Researcher: The target is 30S ribosomal protein S24e from the DPANN group: MTHKKGDKVFILSEDLSLEIIVSGIHNIGDRKEVELRVKTGEGDKERIETYALNYFGAEARITENVLVGLYTSPSGVDYHVGSNGVSLTYTAPRKYLILREKLYDKIMLERKLSHEKNL

The starting design is a 75-residue minibinder: NRRARETVRAFEREAKRRGVPGLSVEAVVEDGEFEGLWLSYPLKADPDMVRTPNIPGSRSPDEVVDEAIRAIQNN

Predicted complex (target, then binder):
């Protein structure tokens, strides 16, 4: 997915709930620099950390098992969707769920409704 | 969205032809516009890990598919 400022991606496992927010996109010459805000934990235990992807092929390790980086074309041509967008690549264990915001919201609503029906 | 469906189908055909394993693909559509392919594929160096790039879709289906396949082959 091409991301705009404010877009969110969620990474979930049994013990992990990450919300990755594209908090800034900056055009520096012919490349992009991206700021990420990563929320971990729940409720009043929520922590927020920030990361910068500010060089060609940049990756940030946001947990021991999760990386986020700038997408780079295999041909060496940096393609992106307009000046307001960026393409990111997520790397995580196969057992983790990596969800764009719309799908995350849908899944969480479905879980809530299914739980309520079973009570 | 016709363009999203064509691109996914073209990708699936090419991935099968080339024997590229462990893939999932989703067409991303925003406000009725095809934005790209969200891929998920295992890393060669550690198959318990997956990589999930978003291949931008503002090109022909063949170009998007070619880039997607090359990203997987070069991982």

Where do they meet?

Modeller: The binder's third strand pairs with the target strand around Y90 and A92. Neighbouring binder residues reach target M1, R94 and R100, while a loop and the second helix cover target Y71, P74 and Y79. Every structure and change in binding here is computed, not measured. Each trial makes replacements in the parent, the best binder so far.

Researcher: Binder E26 forms a salt bridge with target R100. Suppose E26→R were present. Would predicted binding be poorer?

Modeller: Yes, poorer. The arginine finds no lasting partner, probably because a positive side chain cannot pair with positive R100.

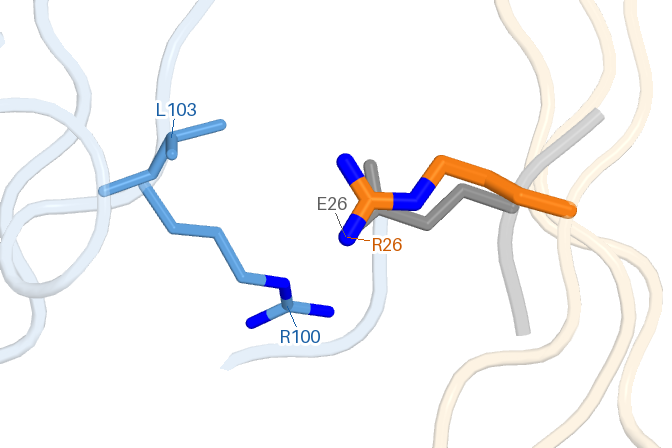
E26→R near target R100 and L103, with the old side chain gray, the new one orange and target residues blue. The close-ups each come from a single predicted structure, whose polar contacts are dashed; the discussion ignores those that don't recur across predictions.

Researcher: I55 and P56 rest on target Y71, and P56 also on Y79. Is predicted binding worse or better with I55→D and P56→R?

Modeller: Far worse, with no reliable placement of the binder. Charges may suit this aromatic patch poorly, though neither replacement is isolated.

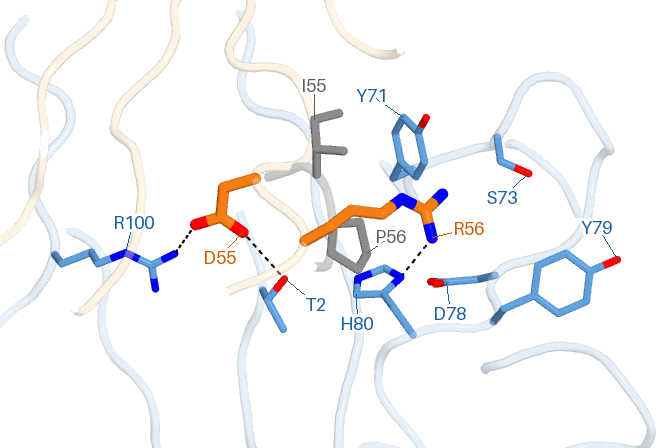
I55→D and P56→R near target Y71, Y79 and H80.

Researcher: W38 lies against target M1, Y90 and R100, S58 grazes Y79, and R70 rests on P74. Indicate whether W38→E, S58→I and R70→Y raise, lower or preserve predicted binding.

Modeller: They lower it. I58 meets target Y79 and H80, and Y70 keeps P74. E38 keeps M1 and pairs with R100, but loses Y90, while binder E26 loses its bridge. The new charge pair may not repay the missing ring.

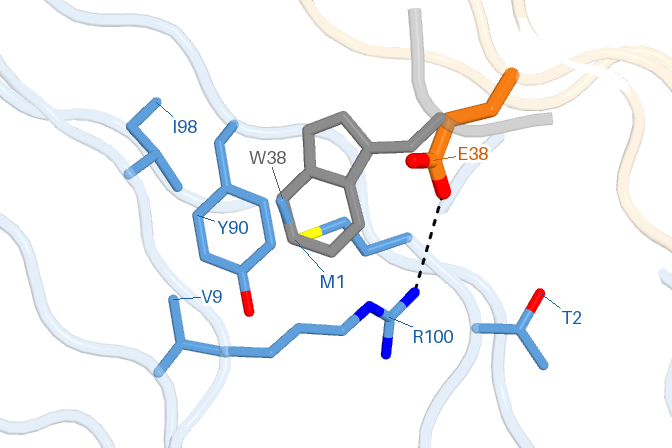
W38→E near target M1, Y90 and R100.

Researcher: P42 just reaches target R94. Is the P42→W variant predicted to bind less well than the parent?

Modeller: No, better, and it becomes the parent. Tryptophan lies against R94, plausibly because a broad ring suits arginine's flat, charged end. The gain comes despite binder R51 losing a salt bridge to target E59.

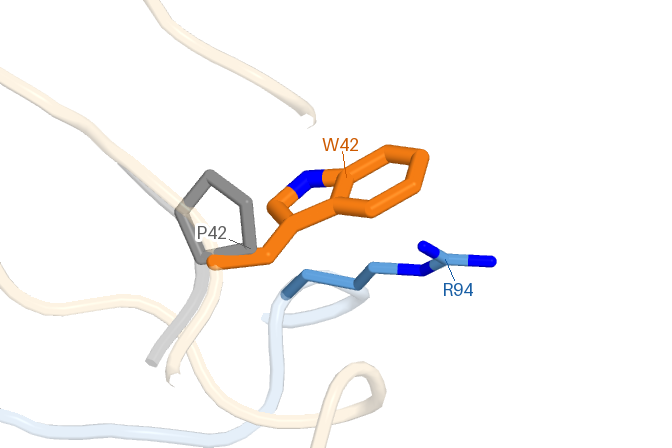
P42→W beside target R94.

Researcher: L43 brushes target T91, V50 pairs with A92's backbone and touches R94, and E67 hydrogen-bonds to Y71 beside S73 and P74. Tell me whether L43→Q, V50→L and E67→R gain or lose predicted affinity.

Modeller: They lose a great deal, leaving no dependable model of the complex. Reversing the charge at 67 could disrupt its hydrogen bonding, but any of the three may contribute.

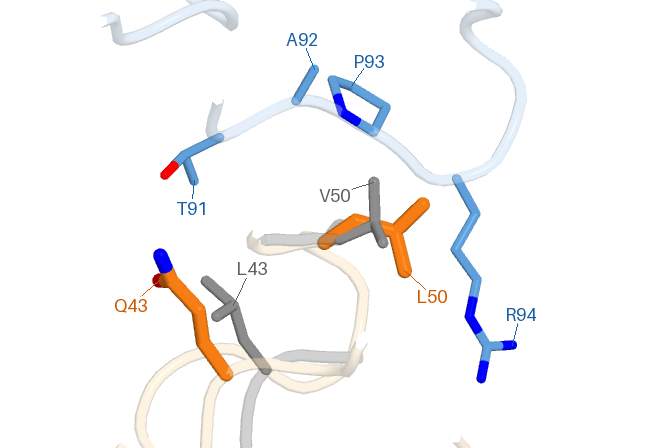
L43→Q and V50→L near target T91, A92 and R94.

Researcher: V28 grazes target R100, and T52 hydrogen-bonds with Y90's backbone. Suppose V28→E and T52→R were present. Would predicted binding be poorer?

Modeller: Yes, much poorer, and the binder's position becomes uncertain. A long, charged arginine may crowd the paired strands, although V28→E could also matter.

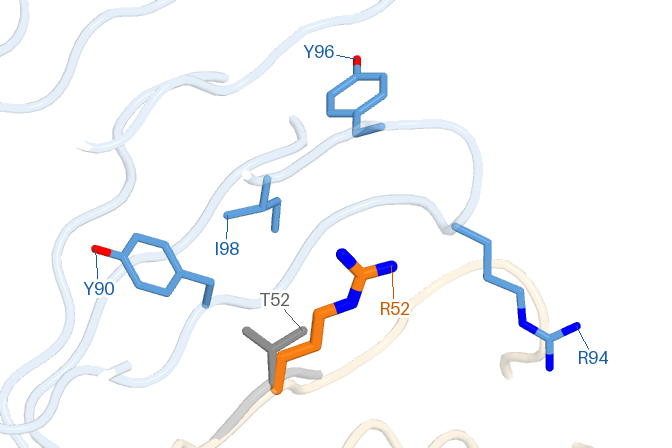
T52→R near target Y90, Y96 and I98.

Researcher: E30 skims target R100, P56 contacts Y71, H80 and V81, and R59 hydrogen-bonds to H80. Is predicted binding worse or better with E30→V, P56→R and R59→Q?

Modeller: Far worse, with no credible arrangement. P56→R has appeared in a similar collapse, which casts suspicion on it without isolating it.

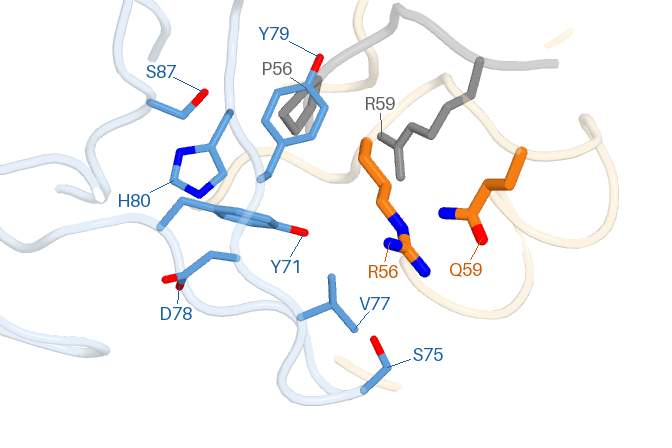
P56→R and R59→Q near target Y71, Y79 and H80.

Researcher: D48 bonds backbone to backbone with target R94, and P56 has those same contacts. Indicate whether D48→G and P56→G raise, lower or preserve predicted binding.

Modeller: They lower it sharply. G48 keeps its backbone bond, but G56 only brushes target Y79, and binder E26 and W38 let go of R100. Proline probably supplies both nonpolar surface and loop stiffness, which glycine lacks.

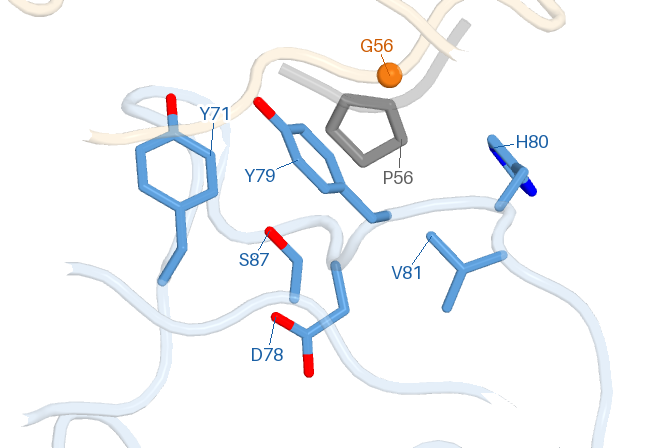
P56→G near target Y71, Y79, H80 and V81.

Researcher: M49 covers target T91, A92 and P93, R51 touches T89, and R70 touches P74. Is the variant with M49→E, R51→S and R70→K predicted to bind less well?

Modeller: Yes, far less well, with no trustworthy placement. Glutamate may be a poor substitute for methionine on that largely nonpolar stretch, but the effects cannot be separated.

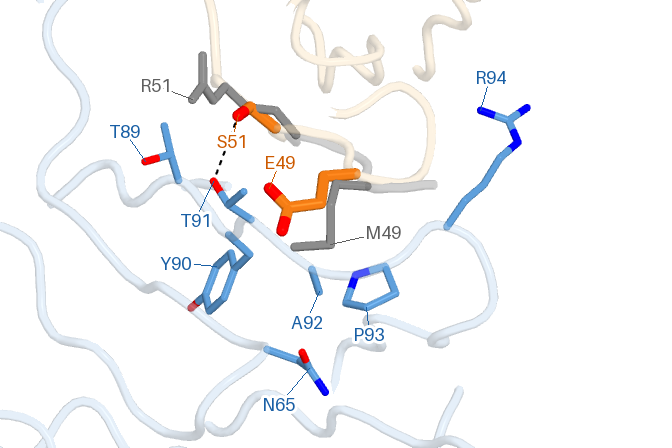
M49→E and R51→S near target T89, T91, A92 and P93.

Researcher: Besides R51 on target T89, S58 hydrogen-bonds to H80's backbone. Tell me whether R51→L and S58→Q gain or lose predicted affinity.

Modeller: They lose affinity. L51 touches target T89 and T91, but Q58 gives up the H80 bond, and binder T52 loses a hydrogen bond to Y90. Those polar losses may outweigh the added packing.

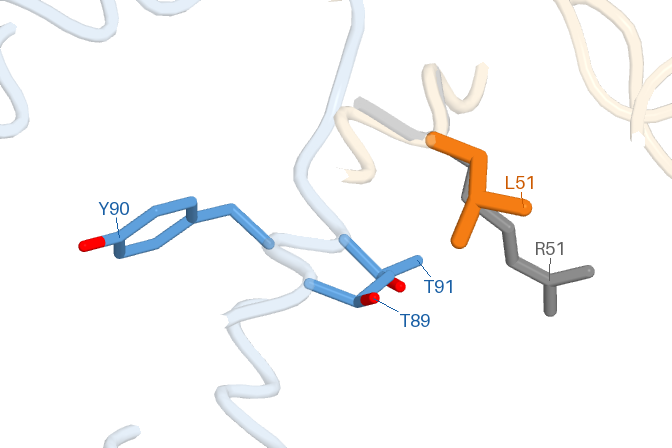
R51→L near target T89, Y90 and T91.

Researcher: P53 sits against target Y71 and T89. Suppose P53→F were present. Would predicted binding be poorer?

Modeller: Yes, poorer. Phenylalanine keeps both partners, but binder T52 and N54 lose hydrogen bonds to target Y90 and S87. The larger ring seems to disturb the strand around it.

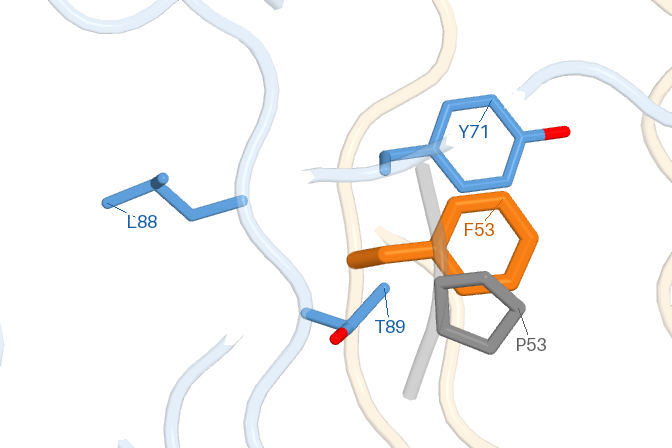
P53→F near target Y71, L88 and T89.

Researcher: N54 touches target M1, and its backbone bonds to S87. Is predicted binding worse or better with N54→V?

Modeller: Far worse. Valine keeps M1 but loses the S87 bond, and binder E26 and W38 lose target R100. The returning bridge from binder R51 to target E59 does not compensate. A branched, nonpolar side chain may shift how this end of the strand sits.

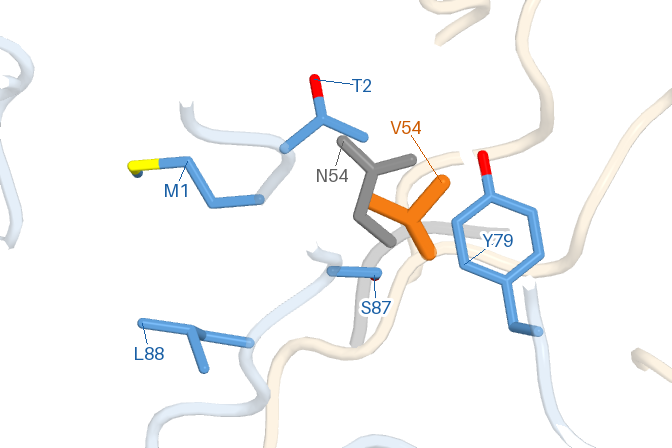
N54→V near target M1, S87 and L88.

Researcher: E35 grazes target T2, L43 grazes T91, and V50 contacts A92 and R94. Indicate whether E35→R, L43→F and V50→S raise, lower or preserve predicted binding.

Modeller: They lower it greatly. F43 rests on target T91, S50 adds a bond to A92, and R35 bonds with M1's backbone. However, R35 approaches the target's positive K4, and binder T52 loses a bond to Y90. Repulsion and serine's weaker preference for strands are possible causes.

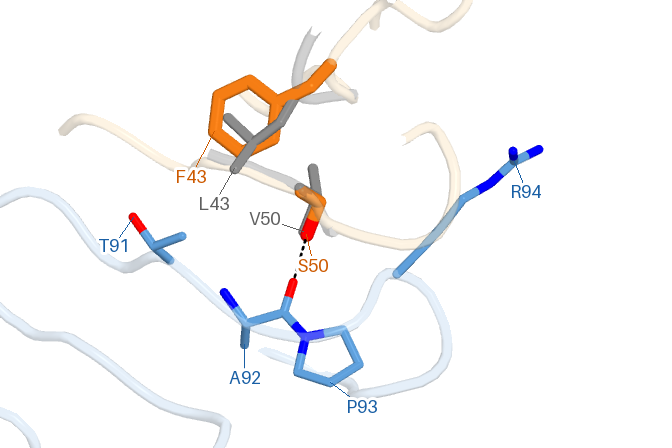
L43→F and V50→S near target T91, A92 and R94.

Researcher: R70 rests on target P74, while A71 has no stable contact. Is the variant with R70→L and A71→V predicted to bind less well?

Modeller: No, better, and both enter the parent. L70 keeps target P74, and binder V71 reaches target Y71 and P74. Nonpolar side chains probably cover those rings well, though the credit belongs to the pair.

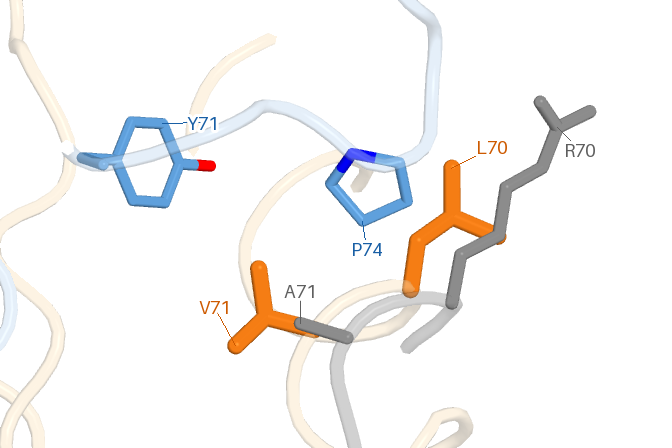
R70→L and A71→V near target Y71 and P74.

Researcher: D48 bonds to target R94, R51 touches T89, and N54 now contacts M1, S87 and L88. Tell me whether D48→E, R51→M and N54→K gain or lose predicted affinity.

Modeller: They lose heavily, and no convincing complex emerges. This fits the sensitivity of position 54 seen with valine, although the other replacements may contribute.

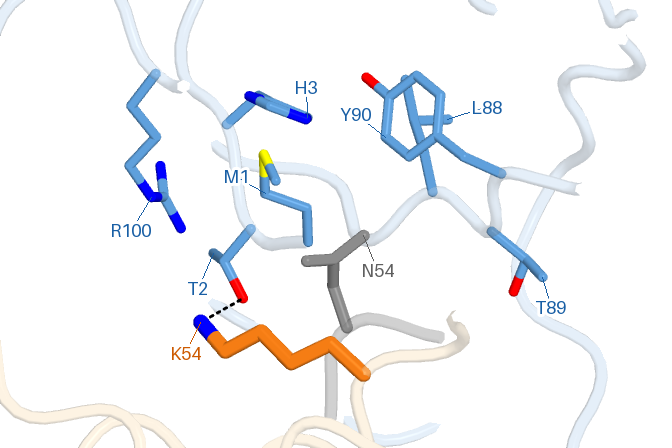
N54→K near target M1, H3 and L88.

Researcher: E35 brushes target M1 and T2, S58 hydrogen-bonds to H80, and E67 to Y71, S73 and S75. Suppose E35→A, S58→M and E67→A were present. Would predicted binding be poorer?

Modeller: Yes, much poorer. A35 loses contact, M58 leans on target Y79, and A67 merely skims P74. Removing those hydrogen bonds is a likely cause, and binder E26 and W38 also lose target R100.

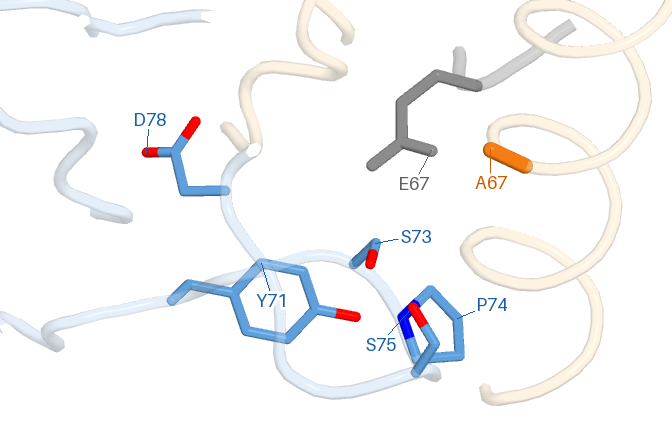
E67→A near target Y71, S73, P74 and S75.

Researcher: E35 brushes target M1 and T2, T52 pairs with Y90's backbone, and V64 has no steady partner. Is predicted binding worse or better with E35→D, T52→V and V64→I?

Modeller: Better, and all three are kept. D35 hydrogen-bonds with target M1 and T2, V52 retains the strand pairing and also lies against Y90, and I64 stays out of contact. The shorter acid may fit the target's N-terminus, while valine offers threonine's shape with more nonpolar surface. No single contribution is isolated.

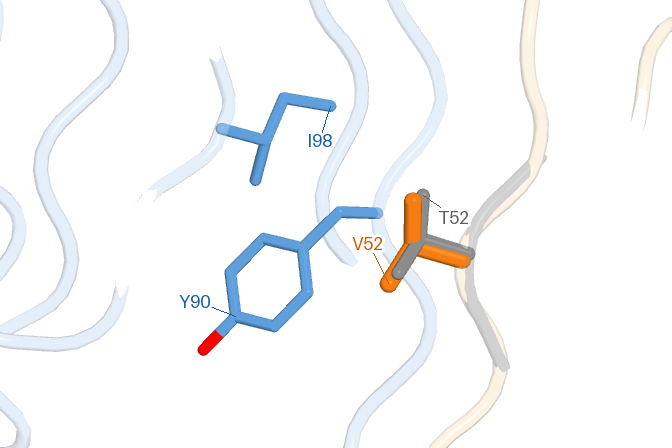
T52→V near target Y90 and I98.

Researcher: Which design is best overall?

Modeller: That one, which is predicted to bind far better than the start, with a confidently modelled interface. It carries E35→D, P42→W, T52→V, V64→I, R70→L and A71→V: NRRARETVRAFEREAKRRGVPGLSVEAVVEDGEFDGLWLSYWLKADPDMVRVPNIPGSRSPDEIVDEAILVIQNN

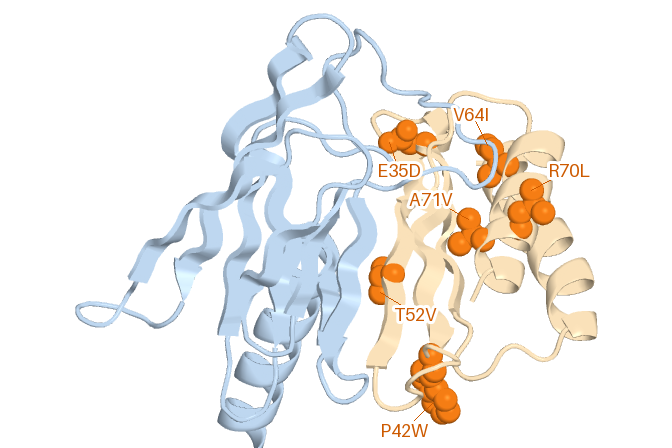
The final complex, with the target pale blue, the binder pale orange and side chains differing from the start as orange spheres.

Researcher: What does this target want from a binder?

Modeller: The predictions favor a strand paired with target L88, Y90 and A92, with nonpolar M49, V50 and V52, compact P53 and polar N54. Around it, they favor tryptophan at 42 against target R94, tryptophan at 38 against Y90 and R100, and acids at 26 for R100 and at 35 for the N-terminus. The target's Y71, P74 and Y79 patch suits nonpolar I55, P56, L70 and V71, with E67 supplying hydrogen bonds.

They disfavor arginine at 26, phenylalanine at 53 and valine at 54. Less certainly, because these come in combinations, they disfavor new charges along the pairing strand, replacing P56 and removing the acid at 67.